# A helical minibinder against a DUF7079 domain-containing protein

Target, a DUF7079 domain-containing protein from Burkholderiaceae: MGNPIDEKEKERIWATMAEFFVDNEIDYDYHAAKICAYPLQDLKEIFFREVAPVCGPNILTPIPPVWLSFDDEWVVREVKELLSKCRKSPLFRIRHELNVLYFRATLRHIWPEVEQAIKRQKDSGKRD

Starting binder, 76 residues: EFLRDYSYEEIMDEMADFIKKLEKRVKENPDEVTEKLLKYAKELYDIFDALKDEPWTDEHKEIIDIFYLMRKVYIA

The predicted pose of the binder on its target:
């Protein structure tokens, strides 16, 4: 049984995962190494339910590529606001659930890259 | 004052039609995503229906935006 991920740890995970959504080349192993210690299923849920709704539009947004990287504080603030709005508003909760379904479908080719990188880093950590 | 949105009645009709489409798909080929879409479509419809006698507000616009997102999810 893994320990619950505390708020400070979640903030680091959010900021790290935002890098998988930049409009640029993505170094999957570099960013995965920062979060590979956490359970894969927990990371998958955070990716699709919390980070993708905030950062996913950047992948779908036309040029210019203003977001070569995300500001960590901005990402953390936006995810916290998202979660707060979900608690306060039935309409926002429905919107959020639909976004999750949408990003699970439209980003289905991205998550395997992230997943494989996480698995590679977990294996590397065991040998080191 | 030029109207960019459909009338309230047009949106209600579109939502009802979408629910019928979802009900047919769930009946013919059930899957988790379609069942969730049907659930959310009915919830959204009920919320929008409750506003039928209200002045047009940002809430009506939000519901319409959510409805169009729902259609995007259906296509995806």

## The site

The site was a helical stretch of the target presenting nonpolar L91, I94, L98 and L101, aromatic Y102, and charged R93, R95 and E97. Binder helix 2 met it through K36, Y40, E43 and I47, and helix 3 through residues from E59 to V73. Below, all replacements are in the binder, and all residues numbered 90 or above belong to the target.

All structures and effects were computed, and none was measured experimentally. Each trial was made on the incumbent, the best design up to that point, and compared with it.

## Helices 2 and 3 across the site

Trial 1 combined I66E and A76I, and the predicted effect was negative. I66 had packed against L91 and R95, whereas the glutamate formed a salt bridge with R95 but left L91. I76 did not keep the alanine's contact with Y102. The pose shifted, taking L69 and M70 off L98 and K72 off Y102, which suggested that the new charge pair did not repay the lost packing.

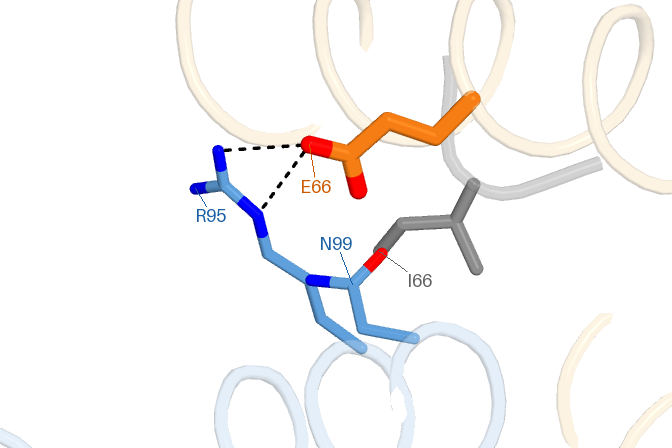
I66E near target R95 and N99, with the old binder laid onto the new pose, the old side chain gray, the new one orange and target residues blue. The close-ups each come from a single predicted structure, whose polar contacts are dashed; the text follows the consensus of the predictions, so the two can differ.

Trial 2, with V33A, Y40L and I63A, was expected to give a stronger binder and became the incumbent. Y40 had rested on E97 and L98, while the leucine lay against I94 and E97. A63 still reached L91, and position 33 only grazed L101 before and after. Some helix 3 contacts with L98, L101 and Y102 disappeared. Smaller side chains may have seated the helices better, but their contributions could not be separated.

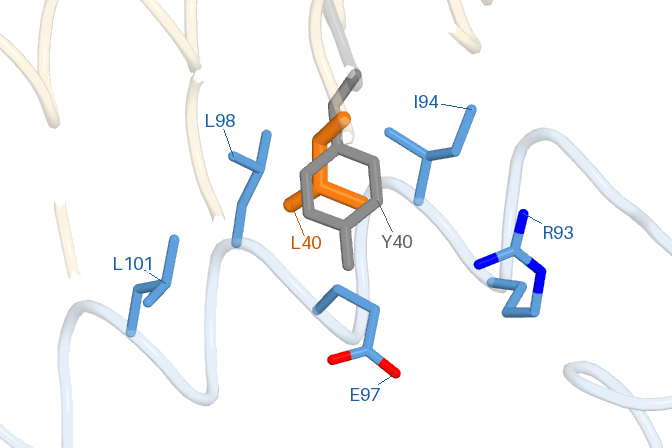
Y40L with target R93, I94, E97, L98 and L101.

In trial 3, I47E and E62D left predicted binding about the same, and the incumbent stayed. E47 kept the contact with L91 and added P90. The shorter D62 lost the salt bridge to R95 and most of its contact with L91, so that bridge appeared dispensable in this combination.

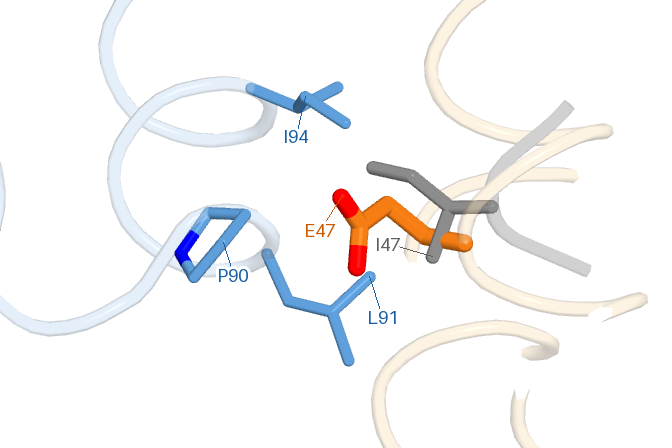
I47E with target P90, L91 and I94.

Trial 4 paired L40Q with M70Y, for a strongly negative predicted effect. L40 had covered I94 and E97, and M70 had covered L98, but the variant could not be placed reliably on the target. A polar amide beside I94 or a bulky ring against L98 could have been responsible.

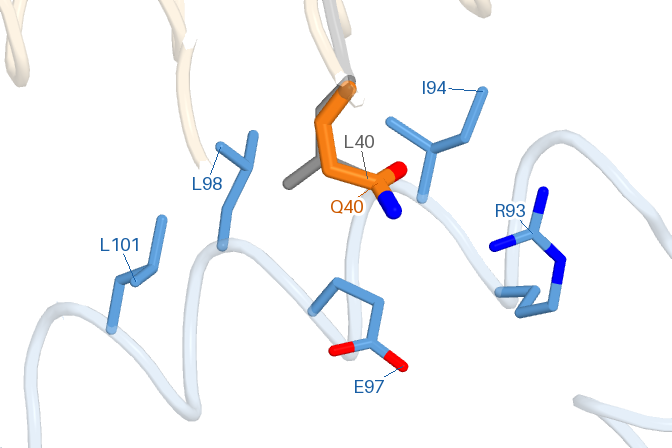
L40Q laid onto the earlier design's pose, with target R93, I94, E97, L98 and L101.

## The surfaces facing L91 and L98

L44M and I47Q, in trial 5, were expected to make a weaker binder. M44 extended the leucine's contact with I94 to L91, Q47 remained on L91, and K72 and V73 regained target contacts. The added contacts did not account for the decline.

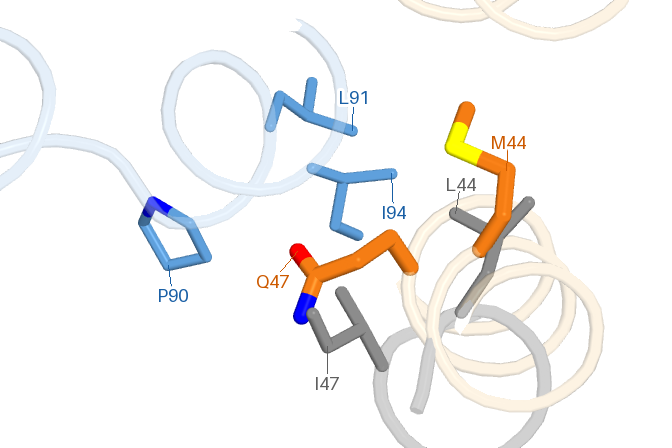
I47Q and L44M with target P90, L91 and I94.

For I47M and M70L in trial 6, the predicted effect was neutral, and neither was kept. M47 reached P90 as well as L91, and L70 took over the methionine's place on L98. Both exchanges preserved nonpolar character. Elsewhere, L69 and K72 gained contacts, but binder K36 came near the like-charged target R49.

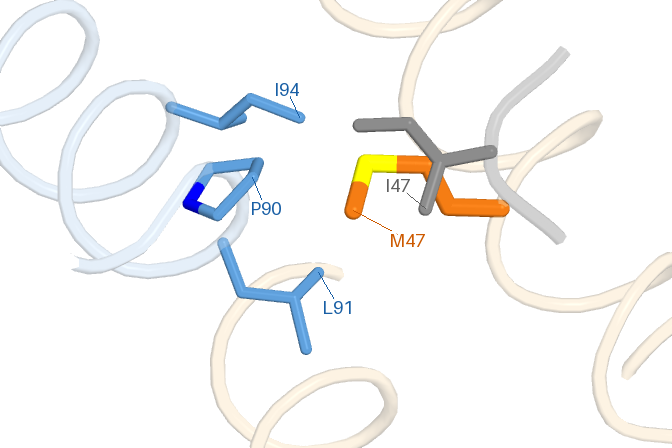
I47M with target P90, L91 and I94.

Trial 7 introduced L40Y and M70A, with little predicted change and no new incumbent. The tyrosine traded I94 for L98 and L101 while staying on E97. A70 scarcely reached L98, but V73 now packed there, so neighbors may have covered for the missing methionine.

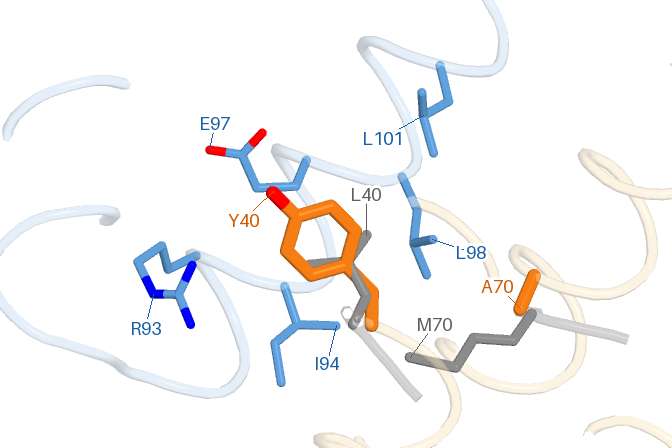
L40Y and M70A with target R93, I94, E97, L98 and L101.

The predicted effect of E62I and A63N in trial 8 was negative. I62 stayed on L91 but could not form the glutamate's salt bridge to R95, and N63 made only marginal contact with L91, where the alanine had packed. Because trial 3 had tolerated losing the bridge, a polar amide facing the leucine was a plausible contributor.

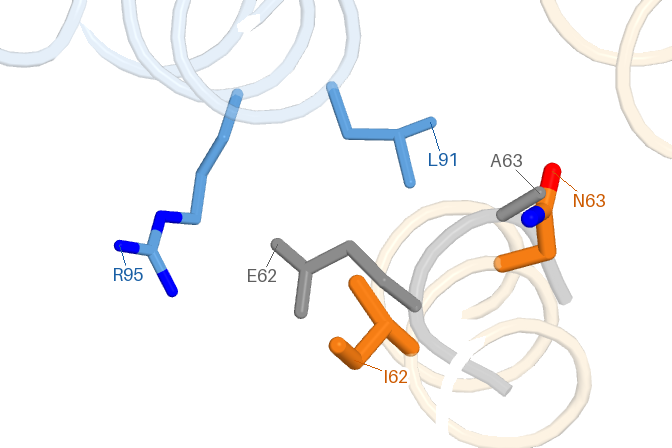
E62I and A63N with target L91 and R95.

Trial 9, carrying L37W and I66F, was expected to yield a much weaker binder. L37 had lain against L101, and I66 against L91 and R95. No dependable pose emerged with aromatic rings at both positions, possibly because they overfilled the space between the helices.

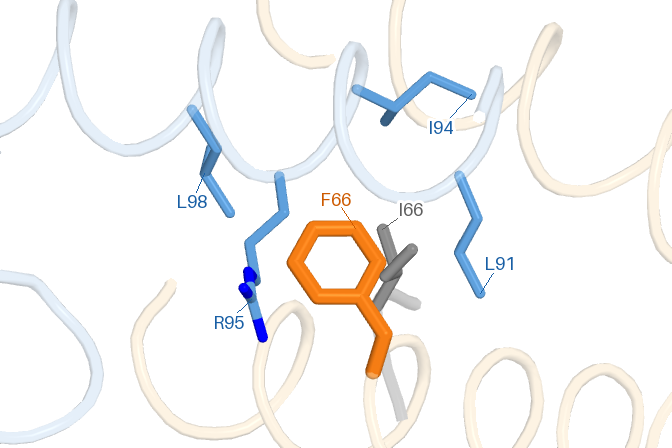
I66F with target L91, I94, R95 and L98.

Trial 10 tested A33L with I47M, and the predicted effect was negative. The leucine turned a glancing contact with L101 into packing, and M47 again added P90 to L91. The contacts offered no explanation. Since I47M had been part of a neutral pair, suspicion fell on A33L, although it was never tested alone.

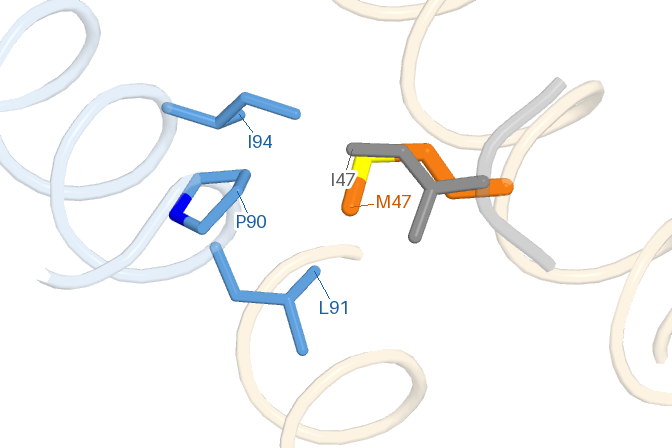
I47M with target P90, L91 and I94.

## The region around R93 and R95

Trial 11 brought together K20E, K27A and I66T. Predicted binding was essentially unchanged, and the incumbent was retained. Positions 20 and 27, in helix 1, had no stable target contact in either form. T66 moved from L91 to I94 and hydrogen-bonded to R95, while E62 lost its bridge to that arginine. Threonine, branched like isoleucine but bearing a hydroxyl, seemed compatible with this mixed surface.

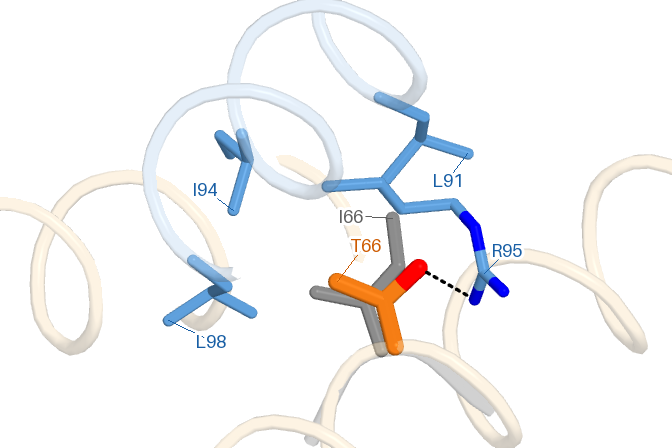
I66T with target L91, I94, R95 and L98.

With E62T, A63F and M70Q, trial 12 was expected to produce a weaker binder. T62 kept L91 but lost the bridge to R95. F63, despite its size, failed to hold the alanine's contact with L91, and Q70 put a polar group against L98 in place of methionine. Any of these could have outweighed the contacts gained by L69, K72 and V73.

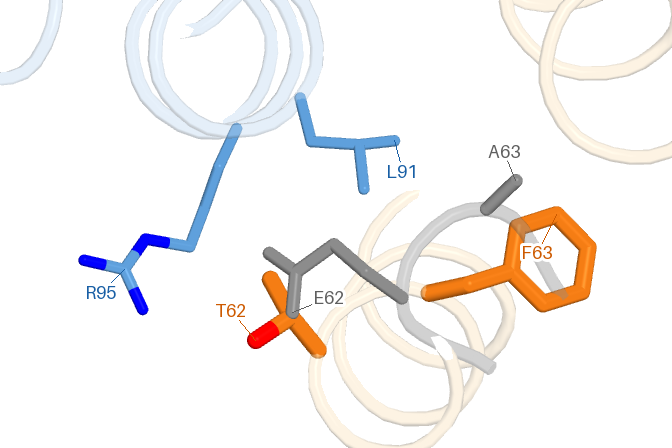
E62T and A63F with target L91 and R95.

E43L and I66F had a strongly negative predicted effect in trial 13. The leucine removed the charge that had paired with R93, and the ring replaced the isoleucine lying on L91 and R95. The complex could not be modelled with confidence. I66F was shared with trial 9, which pointed to crowding at position 66 without isolating it.

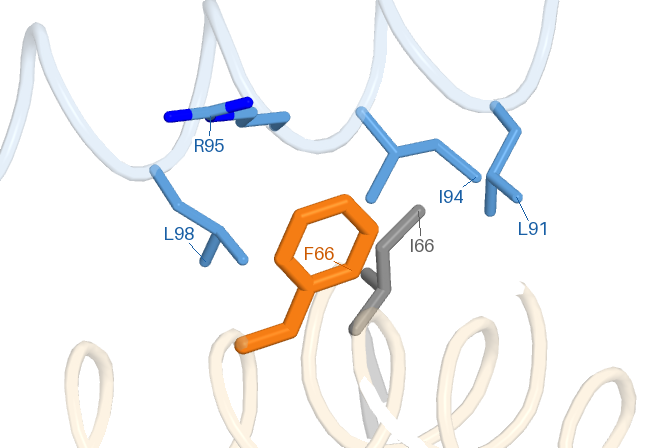
I66F with target L91, I94, R95 and L98.

## Helix 2 and the chain ends

Trial 14 comprised K36M, L44I and I47W, and the variant was expected to be a weaker binder. M36 stayed on L101 and removed a like-charge approach to R104, while W47 covered P90 as well as L91. However, I44 only brushed I94, where the leucine had packed, and E59 left L91. Looser packing around I94 may have offset any electrostatic relief.

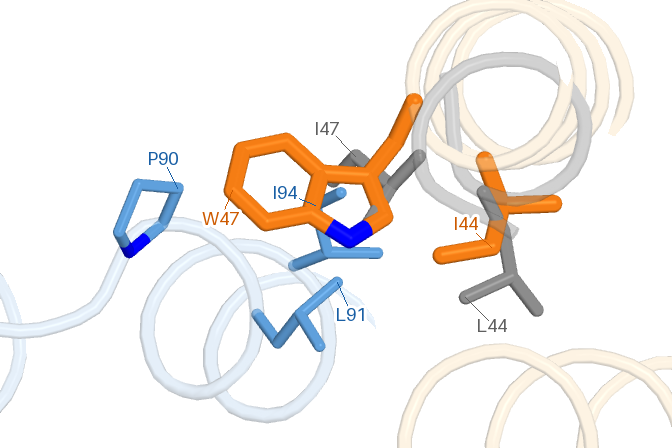
I47W and L44I with target P90, L91 and I94.

In trial 15, the predicted effect of L40Y with K72A was negative. Y40 hydrogen-bonded to E97 and reached L101 but gave up I94. K72 had made only a faint target contact in the incumbent, and A72 made no stable one. The hydrogen bond may have been a poor exchange for nonpolar packing, though tyrosine had been tolerated alongside M70A.

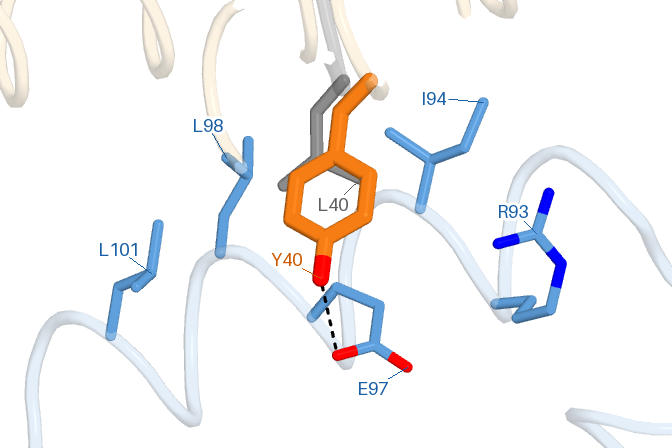
L40Y with target R93, I94, E97, L98 and L101.

Trial 16 made S7T and A76Q. The predicted effect was positive, and both were carried forward. Neither position 7 in helix 1 nor the C-terminal position 76 held a stable target contact before or after, so the contacts left the gain unexplained.

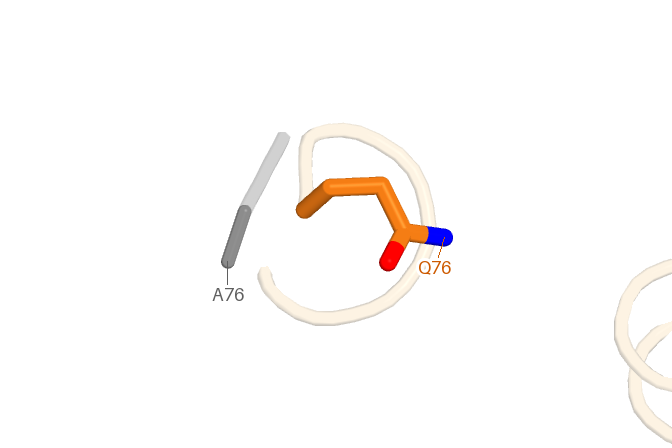
A76Q, with no target residue close enough to be drawn.

K36Q, L40Y and E43Q, in trial 17, were expected to give a weaker binder. Q36 largely withdrew from L101, and Y40 again exchanged I94 for a hydrogen bond to E97. The uncharged Q43 lost the salt bridge to R93. Helix 2 thus surrendered both packing and a charge pair, a likely source of the decline.

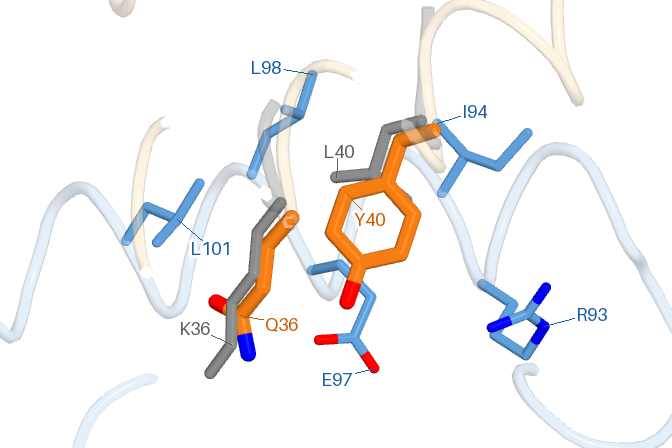
L40Y and K36Q with target R93, I94, E97, L98 and L101.

## The nonpolar strip from L91 to L101

Trial 18 joined L40N to E62W, and the design was expected to be a far weaker binder. N40 still lay against I94 and E97, but with an amide in place of hydrocarbon. W62 kept L91, added F92 and lost the bridge to R95, while L37 left L101. Together with trial 4, this suggested that amides suited position 40 poorly, although each came with an aromatic replacement elsewhere.

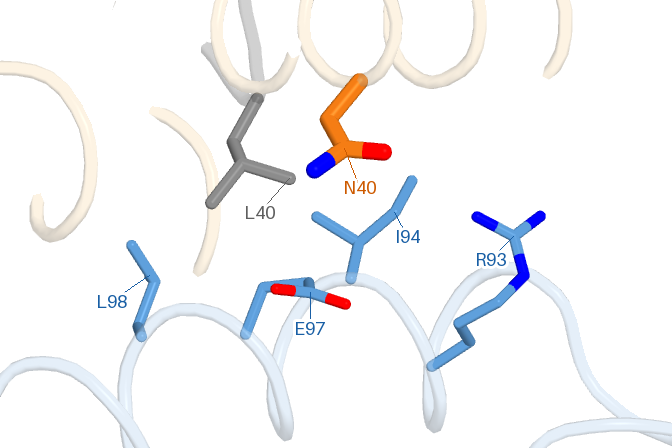
L40N with target R93, I94, E97 and L98.

Trial 19 combined I66T and M70A, and this variant was expected to be a stronger binder, so it became the incumbent. T66 kept the contacts with L91 and R95, and A70 still packed on L98. L40 gained L98, E43 gained I94 and K72 gained Y102, while E59 and E62 left L91. Each replacement had earlier appeared in a neutral trial. Together, the smaller side chains may have let the binder settle closer along the strip.

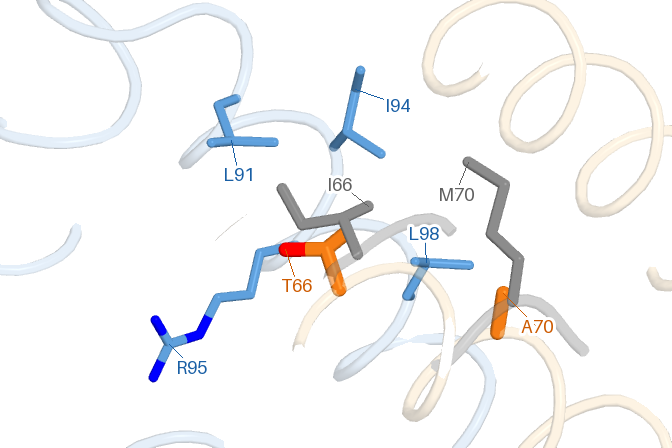
I66T and M70A with target L91, I94, R95 and L98.

## What the target favors

The best design overall was that of trial 19, carrying S7T, V33A, Y40L, I63A, I66T, M70A and A76Q. It was expected to be a much stronger binder than the start, and its interface was modelled with confidence.

Final binder: EFLRDYTYEEIMDEMADFIKKLEKRVKENPDEATEKLLKLAKELYDIFDALKDEPWTDEHKEAIDTFYLARKVYIQ

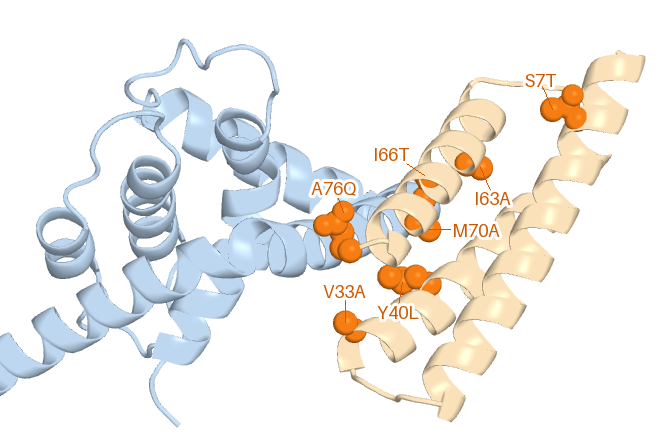
The whole final complex, with the target pale blue, the binder pale orange and side chains that differ from the start as orange spheres.

The predictions favored compact side chains along the target's nonpolar strip, though no replacement was tested alone. On helix 2, they favored leucine at position 40, covering I94, E97 and L98, and glutamate at 43, pairing with R93. I47 packed on L91, and no alternative trial there improved on it. K36 lay on L101 and paired with E97 in the final model, despite its proximity to target R49.

On helix 3, the predictions favored small residues: alanine at 63 against L91, threonine at 66 against L91 and R95, and alanine at 70 against L98. L69 and V73 supplied larger nonpolar surfaces around L98, and K72, V73 and Q76 gathered on Y102, with Q76 also reaching A105 and T106.

The predictions argued for avoiding aromatic rings at positions 63, 66 and 70, amides at 40 and 63, and loss of the charge at 43. Added contacts or polar bonds did not reliably improve predicted binding, and close fit along the strip appeared to matter more.